Q: The target is macrophage migration inhibitory factor from Xenopus laevis, and the binder is a nanobody.

Target sequence: PVFTIRTNVCRDSVPDTLLSDLTKQLAKATGKPAEYIAIHIVPDQIMSFGDSTDPCAVCSLCSIGKIGGPQNKSYTKLLCDILTKQLNIPANRVYINYYDLNAANVGWNGSTFA

Starting nanobody: QVQLVESGGALVQPGGSLRLSCAASGFTSRPNGMRWYRQAPGKEREWVAGIILSNGRTSYEDSVEGRFTISRDDARNTVYLQMNSLKPEDTAVYYCAAQARRSRTLYGLYWGQGTQVTVSS

Predicted complex (target, then binder):
């Protein structure tokens, strides 16, 4: 799985432990091995949410399976709590887009997962 | 020039209480939020507590929830951390941080220099 955060929070405001915390929590929540989880934090972005430049984030979670209505609600609660605690971004200023990928459309180690 | 000055760190016994203060100055506009972090020797700096200044919403790291309380005094531009039921594992340098606007579109953290809290008999 790949989780990406795009935010107008500056890089020096991103805690050093955020990458490992996200990896651990997503491994637990998705049941996927931590070694296959990639985290991408993109700070320092020009962004708005609801015509406001207050702290916000636009995120995505891509995974082969483990994406669905009830699971996504659980992921949203988990991830919003982390963003509030570690980046001070209110949960109502976060979007997380979920993508359920076909194994044939994910490349790794010179091949696909198909 | 932005300044955050922590104070109130001390040596206390296990089970004791301590109140840390963080006085803020030099901001052209009110920070969006204030946070407390701590760093024990040989450990990574960890987030402890935060408050969103526009609405007063607070949040806490699990190991301190119920024992620590973050609060504010807007008239003095000061944020407090009330620490109760202190344990030896709470021993650390405590840092205040402010999330404030750096440009028209960006927010970042500004840091104080820290205050030492030691919990030992």
């Amino acid at each position: 799985p790949v989780f990406t955060i795009r935010t107008n929070v500056c890089r020096d405001s991103v805690p050093d432990t955020l990458l490992s915390d996200l990896t651990k929590q997503l491994a637990k929540a998705t049941g996927k091995p931590a070694e296959y989880i990639a985290i991408h934090i993109v700070p320092d972005q020009i962004m708005s949410f609801g015509d406001s430049t207050d702290p916000c984030a636009v995120c995505s979670l891509c995974s082969i399976g483990k994406i669905g209505g009830p699971q996504n609600k659980s992921y949203t609660k988990l991830l919003c709590d982390i963003l509030t605690k570690q980046l001070n971004i209110p949960a109502n200023r976060v979007y997380i887009n979920y993508y359920d990928l076909n194994a044939a459309n994910v490349g790794w180690n010179g091949s696909t997962f198909a | 020039q932005v300044q955050l000055v922590e104070s109130g760190g001390a040596l206390v016994q296990p089970g004791g209480s301590l109140r840390l203060s963080c006085a803020a100055s030099g901001f052209t506009s009110r920070p969006n939020g204030m946070r407390w972090y701590r760093q024990a020797p040989g450990k990574e700096r960890e987030w402890v507590a935060g408050i969103i200044l526009s609405n007063g919403r607070t949040s806490y790291e699990d190991s301190v929830e119920g024992r620590f309380t973050i609060s504010r005094d807007d008239a003095r531009n000061t944020v407090y951390l009330q620490m109760n039921s202190l344990k030896p594992e709470d021993t650390a340098v405590y840092y205040c941080a402010a999330q404030a606007r750096r440009s028209r579109t960006l927010y970042g953290l500004y840091w104080g220099q820290g205050t030492q809290v030691t919990v030992s008999s």

How does the starting design sit on the target?

A: It has no reliably predicted placement, so its contacts are unknown. All structures and outcomes here are computed, with no experiment behind them. Mutations always refer to the nanobody, numbered sequentially rather than by an antibody scheme. Each round is compared with the template, the best design so far.

Q: Should Arg35Tyr + Arg102Met be considered a downgrade from the template?

A: These arginines, in the binding loops CDR1 and CDR3, have no assignable partners. Yes, a predicted downgrade. The variant loses positive charge and remains unplaced, so contacts cannot explain why.

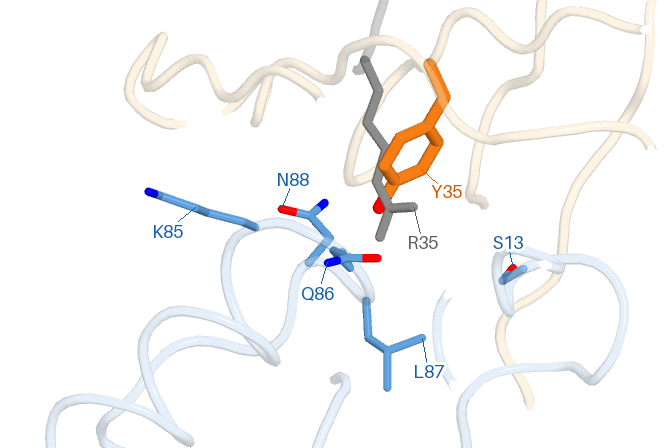
Arg35Tyr, with the old side chain gray, the new one orange, and target residues including Lys85, Gln86 and Asn88 blue. Dashes in these pictures mark polar contacts in a single prediction; the text follows the consensus of the predictions, so the two can differ.

Q: True or false: Gly33Asn + Tyr107Arg, in CDR1 and CDR3, strengthens binding.

A: False; predicted binding gets weaker. Losing a flexible glycine or an aromatic ring could matter, but there is no dependable structure to check.

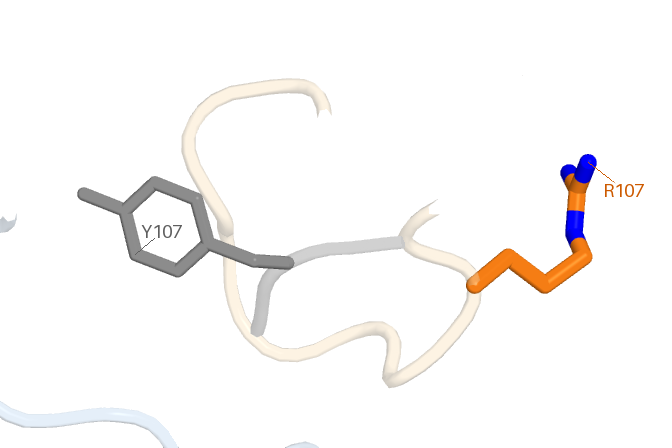
Tyr107Arg, with the old nanobody laid onto the new pose and no target residue close enough to draw.

Q: Would Arg102His alone help or hurt?

A: It is predicted to hurt. Histidine is shorter and mostly neutral, but with the nanobody's position still uncertain, no lost interaction can be identified.

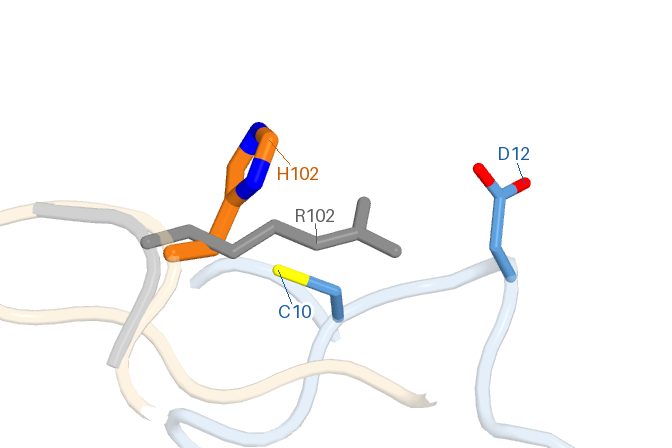
Arg102His beside target Cys10 and Asp12.

Q: Does Arg35Tyr + Leu106Tyr, putting rings into CDR1 and CDR3, tend to improve or spoil binding?

A: It tends to spoil it in the prediction. Again no trustworthy placement emerges to suggest a cause, and the start remains the template.

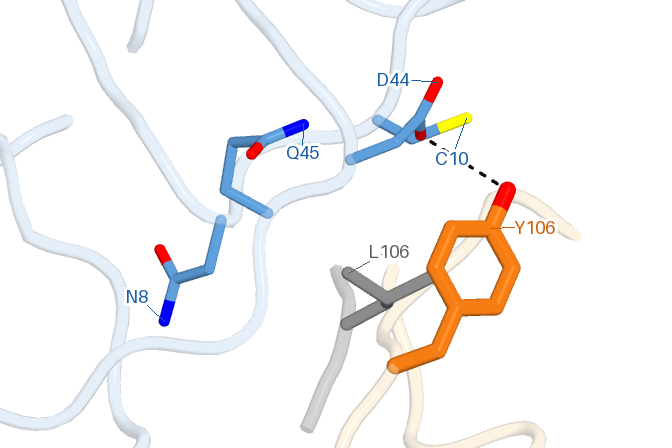
Leu106Tyr with target Asn8, Cys10, Asp44 and Gln45.

Q: Does Gln99Trp + Gly108Trp, both in CDR3, tighten or loosen the modelled complex?

A: It loosens the modelled complex. Both mutations add considerable bulk, though without a settled pose, crowding is only a guess.

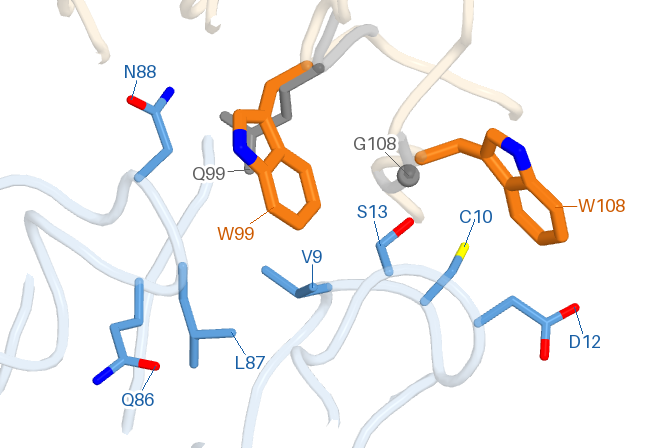
Gln99Trp + Gly108Trp near target Cys10, Ser13, Leu87 and Asn88.

Q: Is binding better after Asn32Tyr in CDR1, or not?

A: Better, yes, by prediction, and this becomes the template. The nanobody now has a defined position, with Tyr32 against target Asp54, Pro55 and Pro90. Aromatic rings pack well on prolines, which may help anchor the loop.

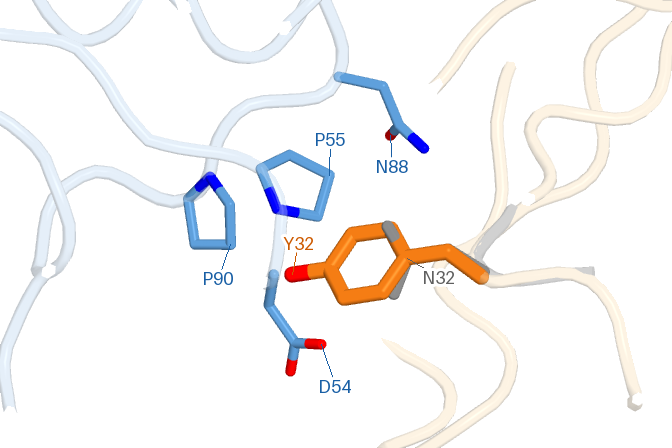
Asn32Tyr with target Asp54, Pro55, Asn88 and Pro90.

Q: What does the nanobody's Tyr107 touch, and is Tyr107Leu a downgrade?

A: Its backbone hydrogen-bonds to the backbone of target Asn8 and Cys10, while its side chain bonds to target Asp54 and rests on Asp54 and Pro55. Yes, a large predicted downgrade, and the defined pose disappears. Short, branched leucine may lack the reach to cover that surface.

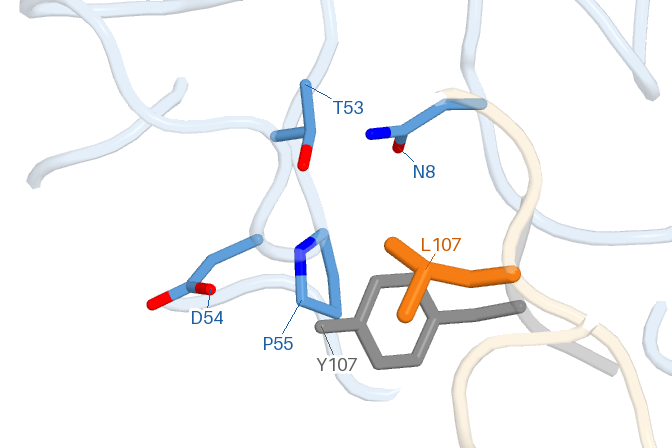
Tyr107Leu near target Asn8, Thr53, Asp54 and Pro55.

Q: True or false: Arg35Asn + Arg102Ile strengthens binding.

A: Arg35 hydrogen-bonds to the backbone of target Lys85 and Gln86 and lies against Gln86 and Asn88. Arg102 touches target Cys10 and forms a salt bridge with Asp12. False; computed binding gets weaker, and the placement becomes unreliable. Asparagine probably cannot reach as far, and isoleucine cannot pair with an acid, but their effects are not separated.

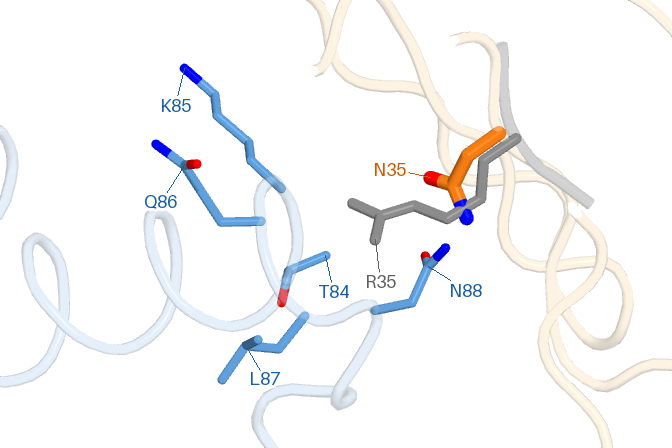
Arg35Asn beside the target stretch from Thr84 to Asn88.

Q: Would Tyr32Ser + Gln99Leu help or hurt?

A: Tyr32 covers target Asp54, Pro55 and Pro90, while Gln99 hydrogen-bonds to target Asn88 and the Leu87 backbone. The pair is predicted to help, and both mutations enter the template.

Ser32 touches only target Pro55, and Leu99 sits against target Pro55 and Asn88. The nanobody's Arg35 trades its bond to target Gln86 for one to Asn88, and target Lys85 gains contact with nanobody Ser59 while losing a salt bridge to nanobody Asp62. Leucine may take over the nonpolar packing on proline, though neither mutation can be credited alone.

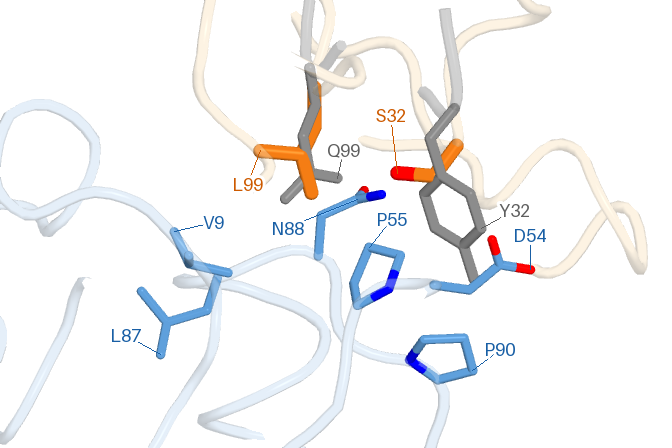
Tyr32Ser + Gln99Leu with target Asp54, Pro55, Asn88 and Pro90.

Q: Does Ile51Asn, in CDR2, tend to improve or spoil binding?

A: Ile51 only grazes target Asn88. The mutation spoils predicted binding badly, leaving no clear pose. So slight a contact hardly explains that; the isoleucine may instead support the nanobody's own hydrophobic core.

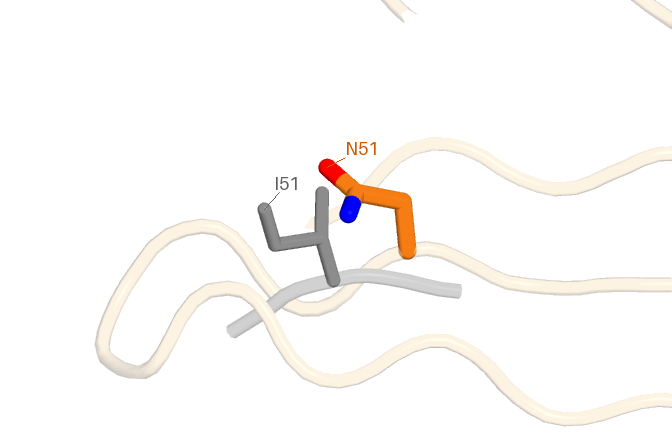
Ile51Asn, with no target residue near enough to show.

Q: In the model, does Asn55Asp + Gly108Ser tighten or loosen the complex?

A: Asn55, in CDR2, has no lasting target contact, and Gly108 just brushes target Cys10 and Ser13. The modelled complex loosens greatly and loses its defined arrangement. This round alone cannot say which mutation is responsible.

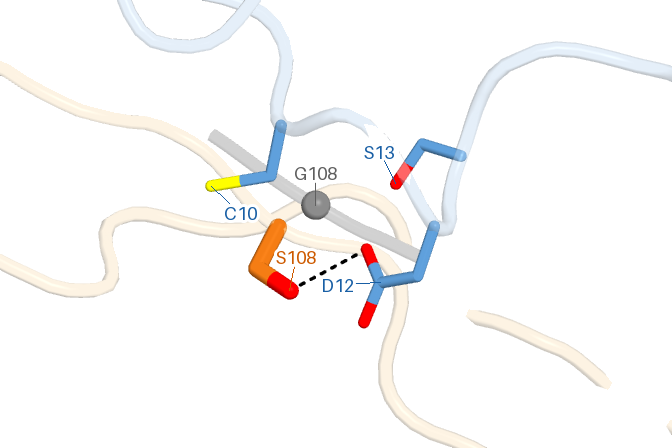
Gly108Ser with target Cys10, Asp12 and Ser13.

Q: Is binding better after Asn55Asp by itself, or not?

A: Not better; essentially unchanged in the prediction, so the template stays. Like asparagine, the aspartate finds no regular partner on the target, which probably explains the tolerance despite small contact shifts elsewhere.

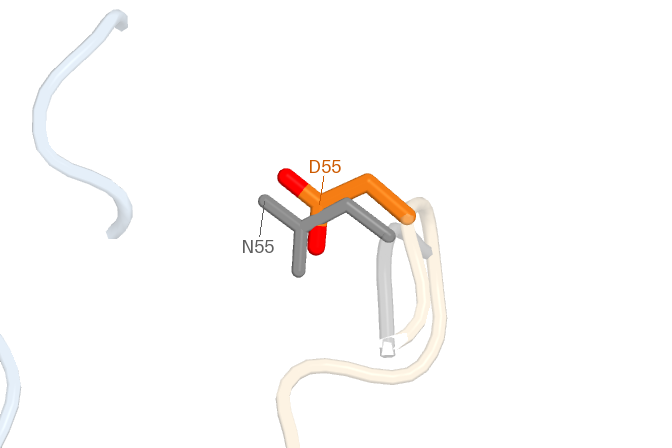
Asn55Asp, with no target residue within drawing distance.

Q: And should Gly108Ser alone, beside target Cys10 and Ser13, be considered a downgrade?

A: Yes, a large predicted downgrade, with no reliable placement. That is enough to account for the result when paired with Asn55Asp. There may be no room for a side chain here, or the loop may need a backbone shape that favors glycine.

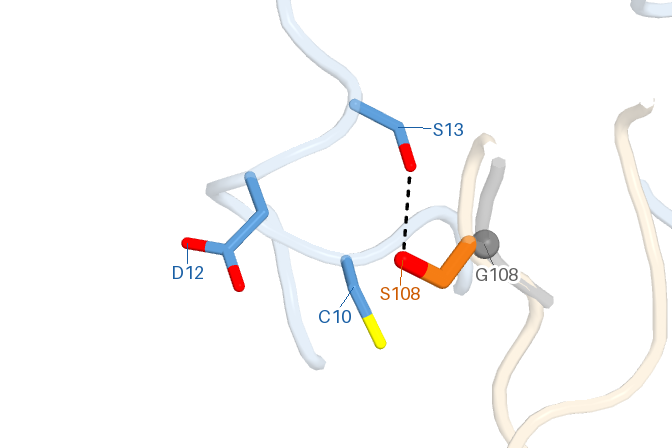
Gly108Ser next to target Cys10, Asp12 and Ser13.

Q: True or false: Thr105His, in CDR3, strengthens binding.

A: Thr105 leans on target Ile46. False; predicted binding is essentially unchanged, and the mutation is not kept. Histidine touches the same isoleucine, suggesting that either side chain suffices. Nanobody Arg102 loses contact with target Cys10, and nanobody Arg104 its bond to target Thr53, at little apparent net cost.

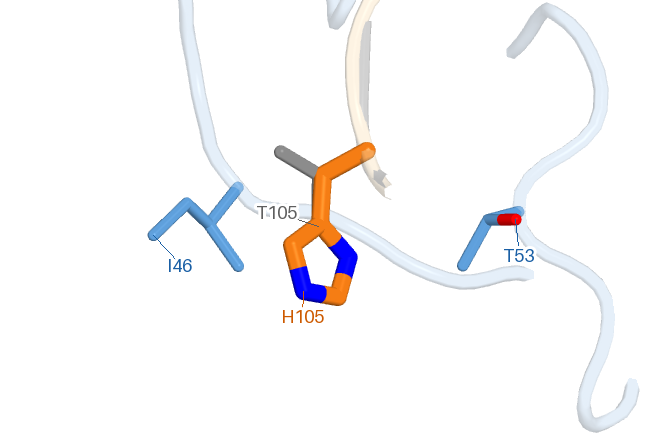
Thr105His with target Ile46 and Thr53.

Q: Would Arg104Ser + Gly108Ser help or hurt?

A: Arg104, in CDR3, hydrogen-bonds through its backbone to target Thr53, and Gly108 skims target Cys10 and Ser13. The pair is predicted to hurt severely, and the pose becomes uncertain. Gly108Ser does that alone, so this says little about Arg104Ser.

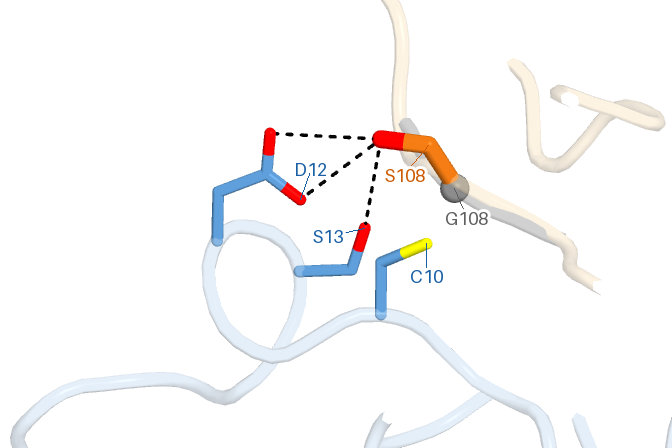
Gly108Ser in the double mutant, near target Cys10, Asp12 and Ser13.

Q: Does Thr105Tyr + Leu106Arg tend to improve or spoil binding?

A: Thr105 meets target Ile46, and Leu106 nestles against target Asn8, Cys10 and Asp44. It tends to spoil computed binding. Tyr105 touches target Ile46 and Thr53; Arg106 keeps target Cys10 and Asp44 and bonds to the Asp44 backbone, but loses Asn8. Nanobody Arg104 also loses its bond to target Thr53. The new hydrogen bond may not repay the loss of leucine's compact fit, although the tyrosine could be at fault too.

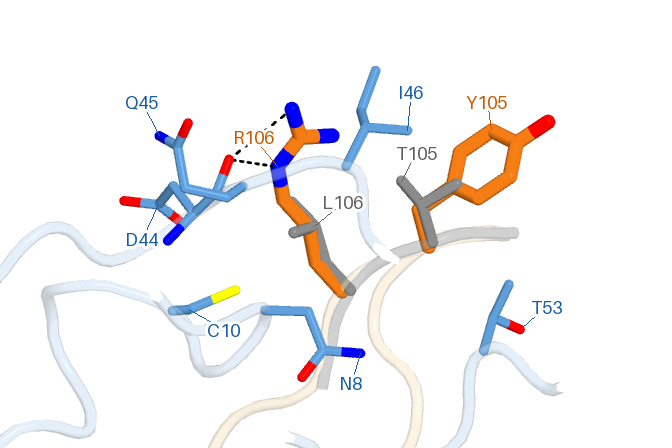
Thr105Tyr + Leu106Arg with target Asn8, Cys10, Asp44, Ile46 and Thr53.

Q: In the model, does Ser32Met tighten or loosen the complex?

A: Ser32 rests on target Pro55. The modelled complex loosens greatly. Met32 reaches target Asp54, Pro55 and Pro90, while nanobody Arg35 shifts from target Lys85 and Asn88 to Gln86 and Leu87. That displacement may be the cost. Size alone is no explanation, since tyrosine is favorable here alongside Gln99; perhaps a large residue fits poorly once Leu99 also occupies target Pro55.

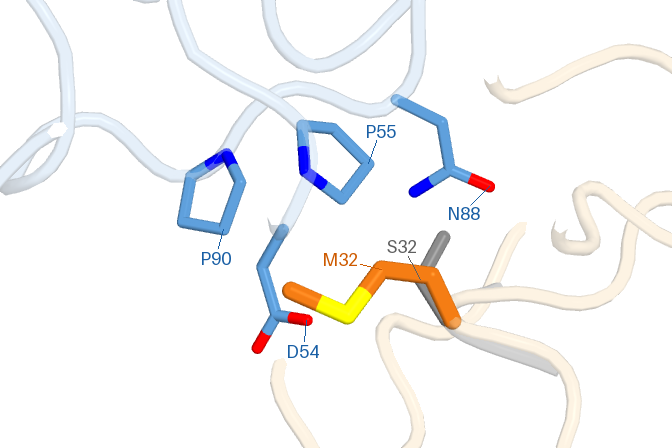
Ser32Met near target Asp54, Pro55, Asn88 and Pro90.

Q: Is binding better after Ser59Glu + Tyr107Met, or not?

A: Ser59, in CDR2, touches target Lys85. Tyr107 pairs with the target backbone at Asn8 and Cys10, bonds to Asp54 and covers Asp54 and Pro55. Not better; predicted binding is about the same, and the template stands.

Glu59 still touches target Lys85 but approaches the like charge of target Asp81. Met107 retains the backbone pairing and target Pro55 but loses Asp54, while nanobody Arg101 gains a bond and packing with target Thr53. Flexible methionine may reach where leucine cannot, though gains and losses could also be cancelling.

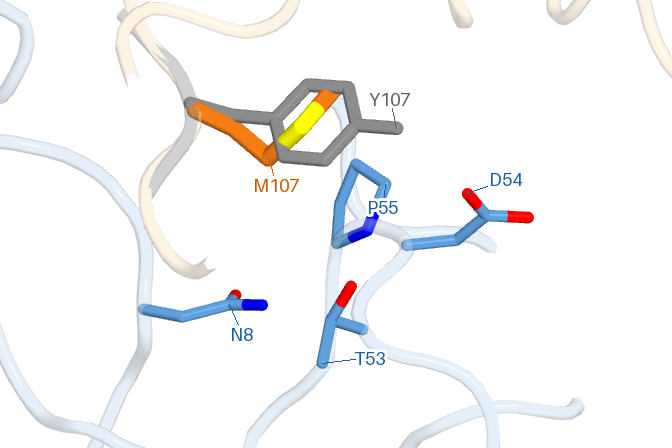
Tyr107Met with target Asn8, Thr53, Asp54 and Pro55.

Q: Should Tyr107Trp, replacing that same ring over target Asp54 and Pro55, be considered a downgrade?

A: No, a predicted upgrade, and it becomes the template. Trp107 keeps the backbone pairing with target Asn8 and Cys10 and the packing on Asp54 and Pro55. Its side chain now hydrogen-bonds to the target Thr53 backbone instead of Asp54. The broader indole ring probably covers this patch better while still offering a hydrogen-bond donor.

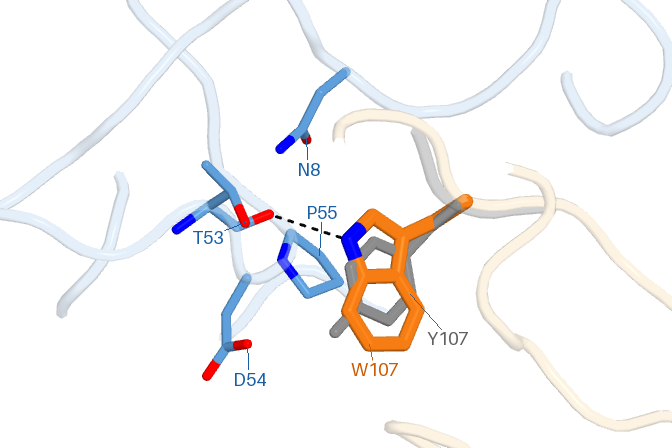
Tyr107Trp beside target Asn8, Thr53, Asp54 and Pro55.

Q: Which design is best overall?

A: The one carrying Asn32Ser + Gln99Leu + Tyr107Trp relative to the start. It ranks far above the start in the predictions, with moderate confidence in its interface.

Final nanobody: QVQLVESGGALVQPGGSLRLSCAASGFTSRPSGMRWYRQAPGKEREWVAGIILSNGRTSYEDSVEGRFTISRDDARNTVYLQMNSLKPEDTAVYYCAALARRSRTLWGLYWGQGTQVTVSS

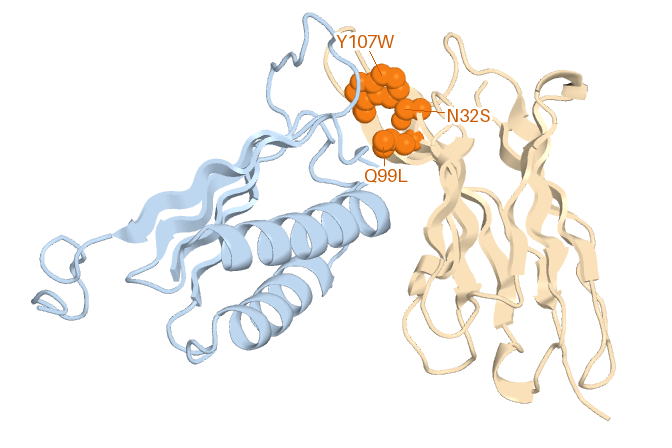
The whole final complex, target pale blue and nanobody pale orange, with the side chains of Asn32Ser, Gln99Leu and Tyr107Trp as orange spheres.

Q: So what does this target want from a binder?

A: The predictions favor a CDR3 laid along the target's loops, with position 107 pairing backbone to backbone with target Asn8 and Cys10. Its side chain should reach target Pro55, and tryptophan does best among those tried. On either side, they favor Gly108 and, less certainly, a compact nonpolar Leu106. Leu99 together with a small Ser32 completes the packing around target Pro55.

Polar contacts surround that center. Nanobody Arg35 reaches target Lys85 and Asn88 at a helix end, and nanobody Arg101 and Arg102 form salt bridges with target Asp54 and Asp12, respectively. Long, positive side chains appear to suit these sites, though none is tested alone in a well-placed template. Nanobody Trp47, Ile52 and Leu109 add packing on target Lys85, Pro90 and Ser13, respectively.

The nanobody tolerates aspartate at 55 and histidine at 105 without gain. The predictions argue most strongly against serine at 108, leucine at 107, methionine at 32 alongside Leu99, and polar asparagine at 51. Gly108 and Ile51 show that a residue can scarcely touch the target and still be worth keeping.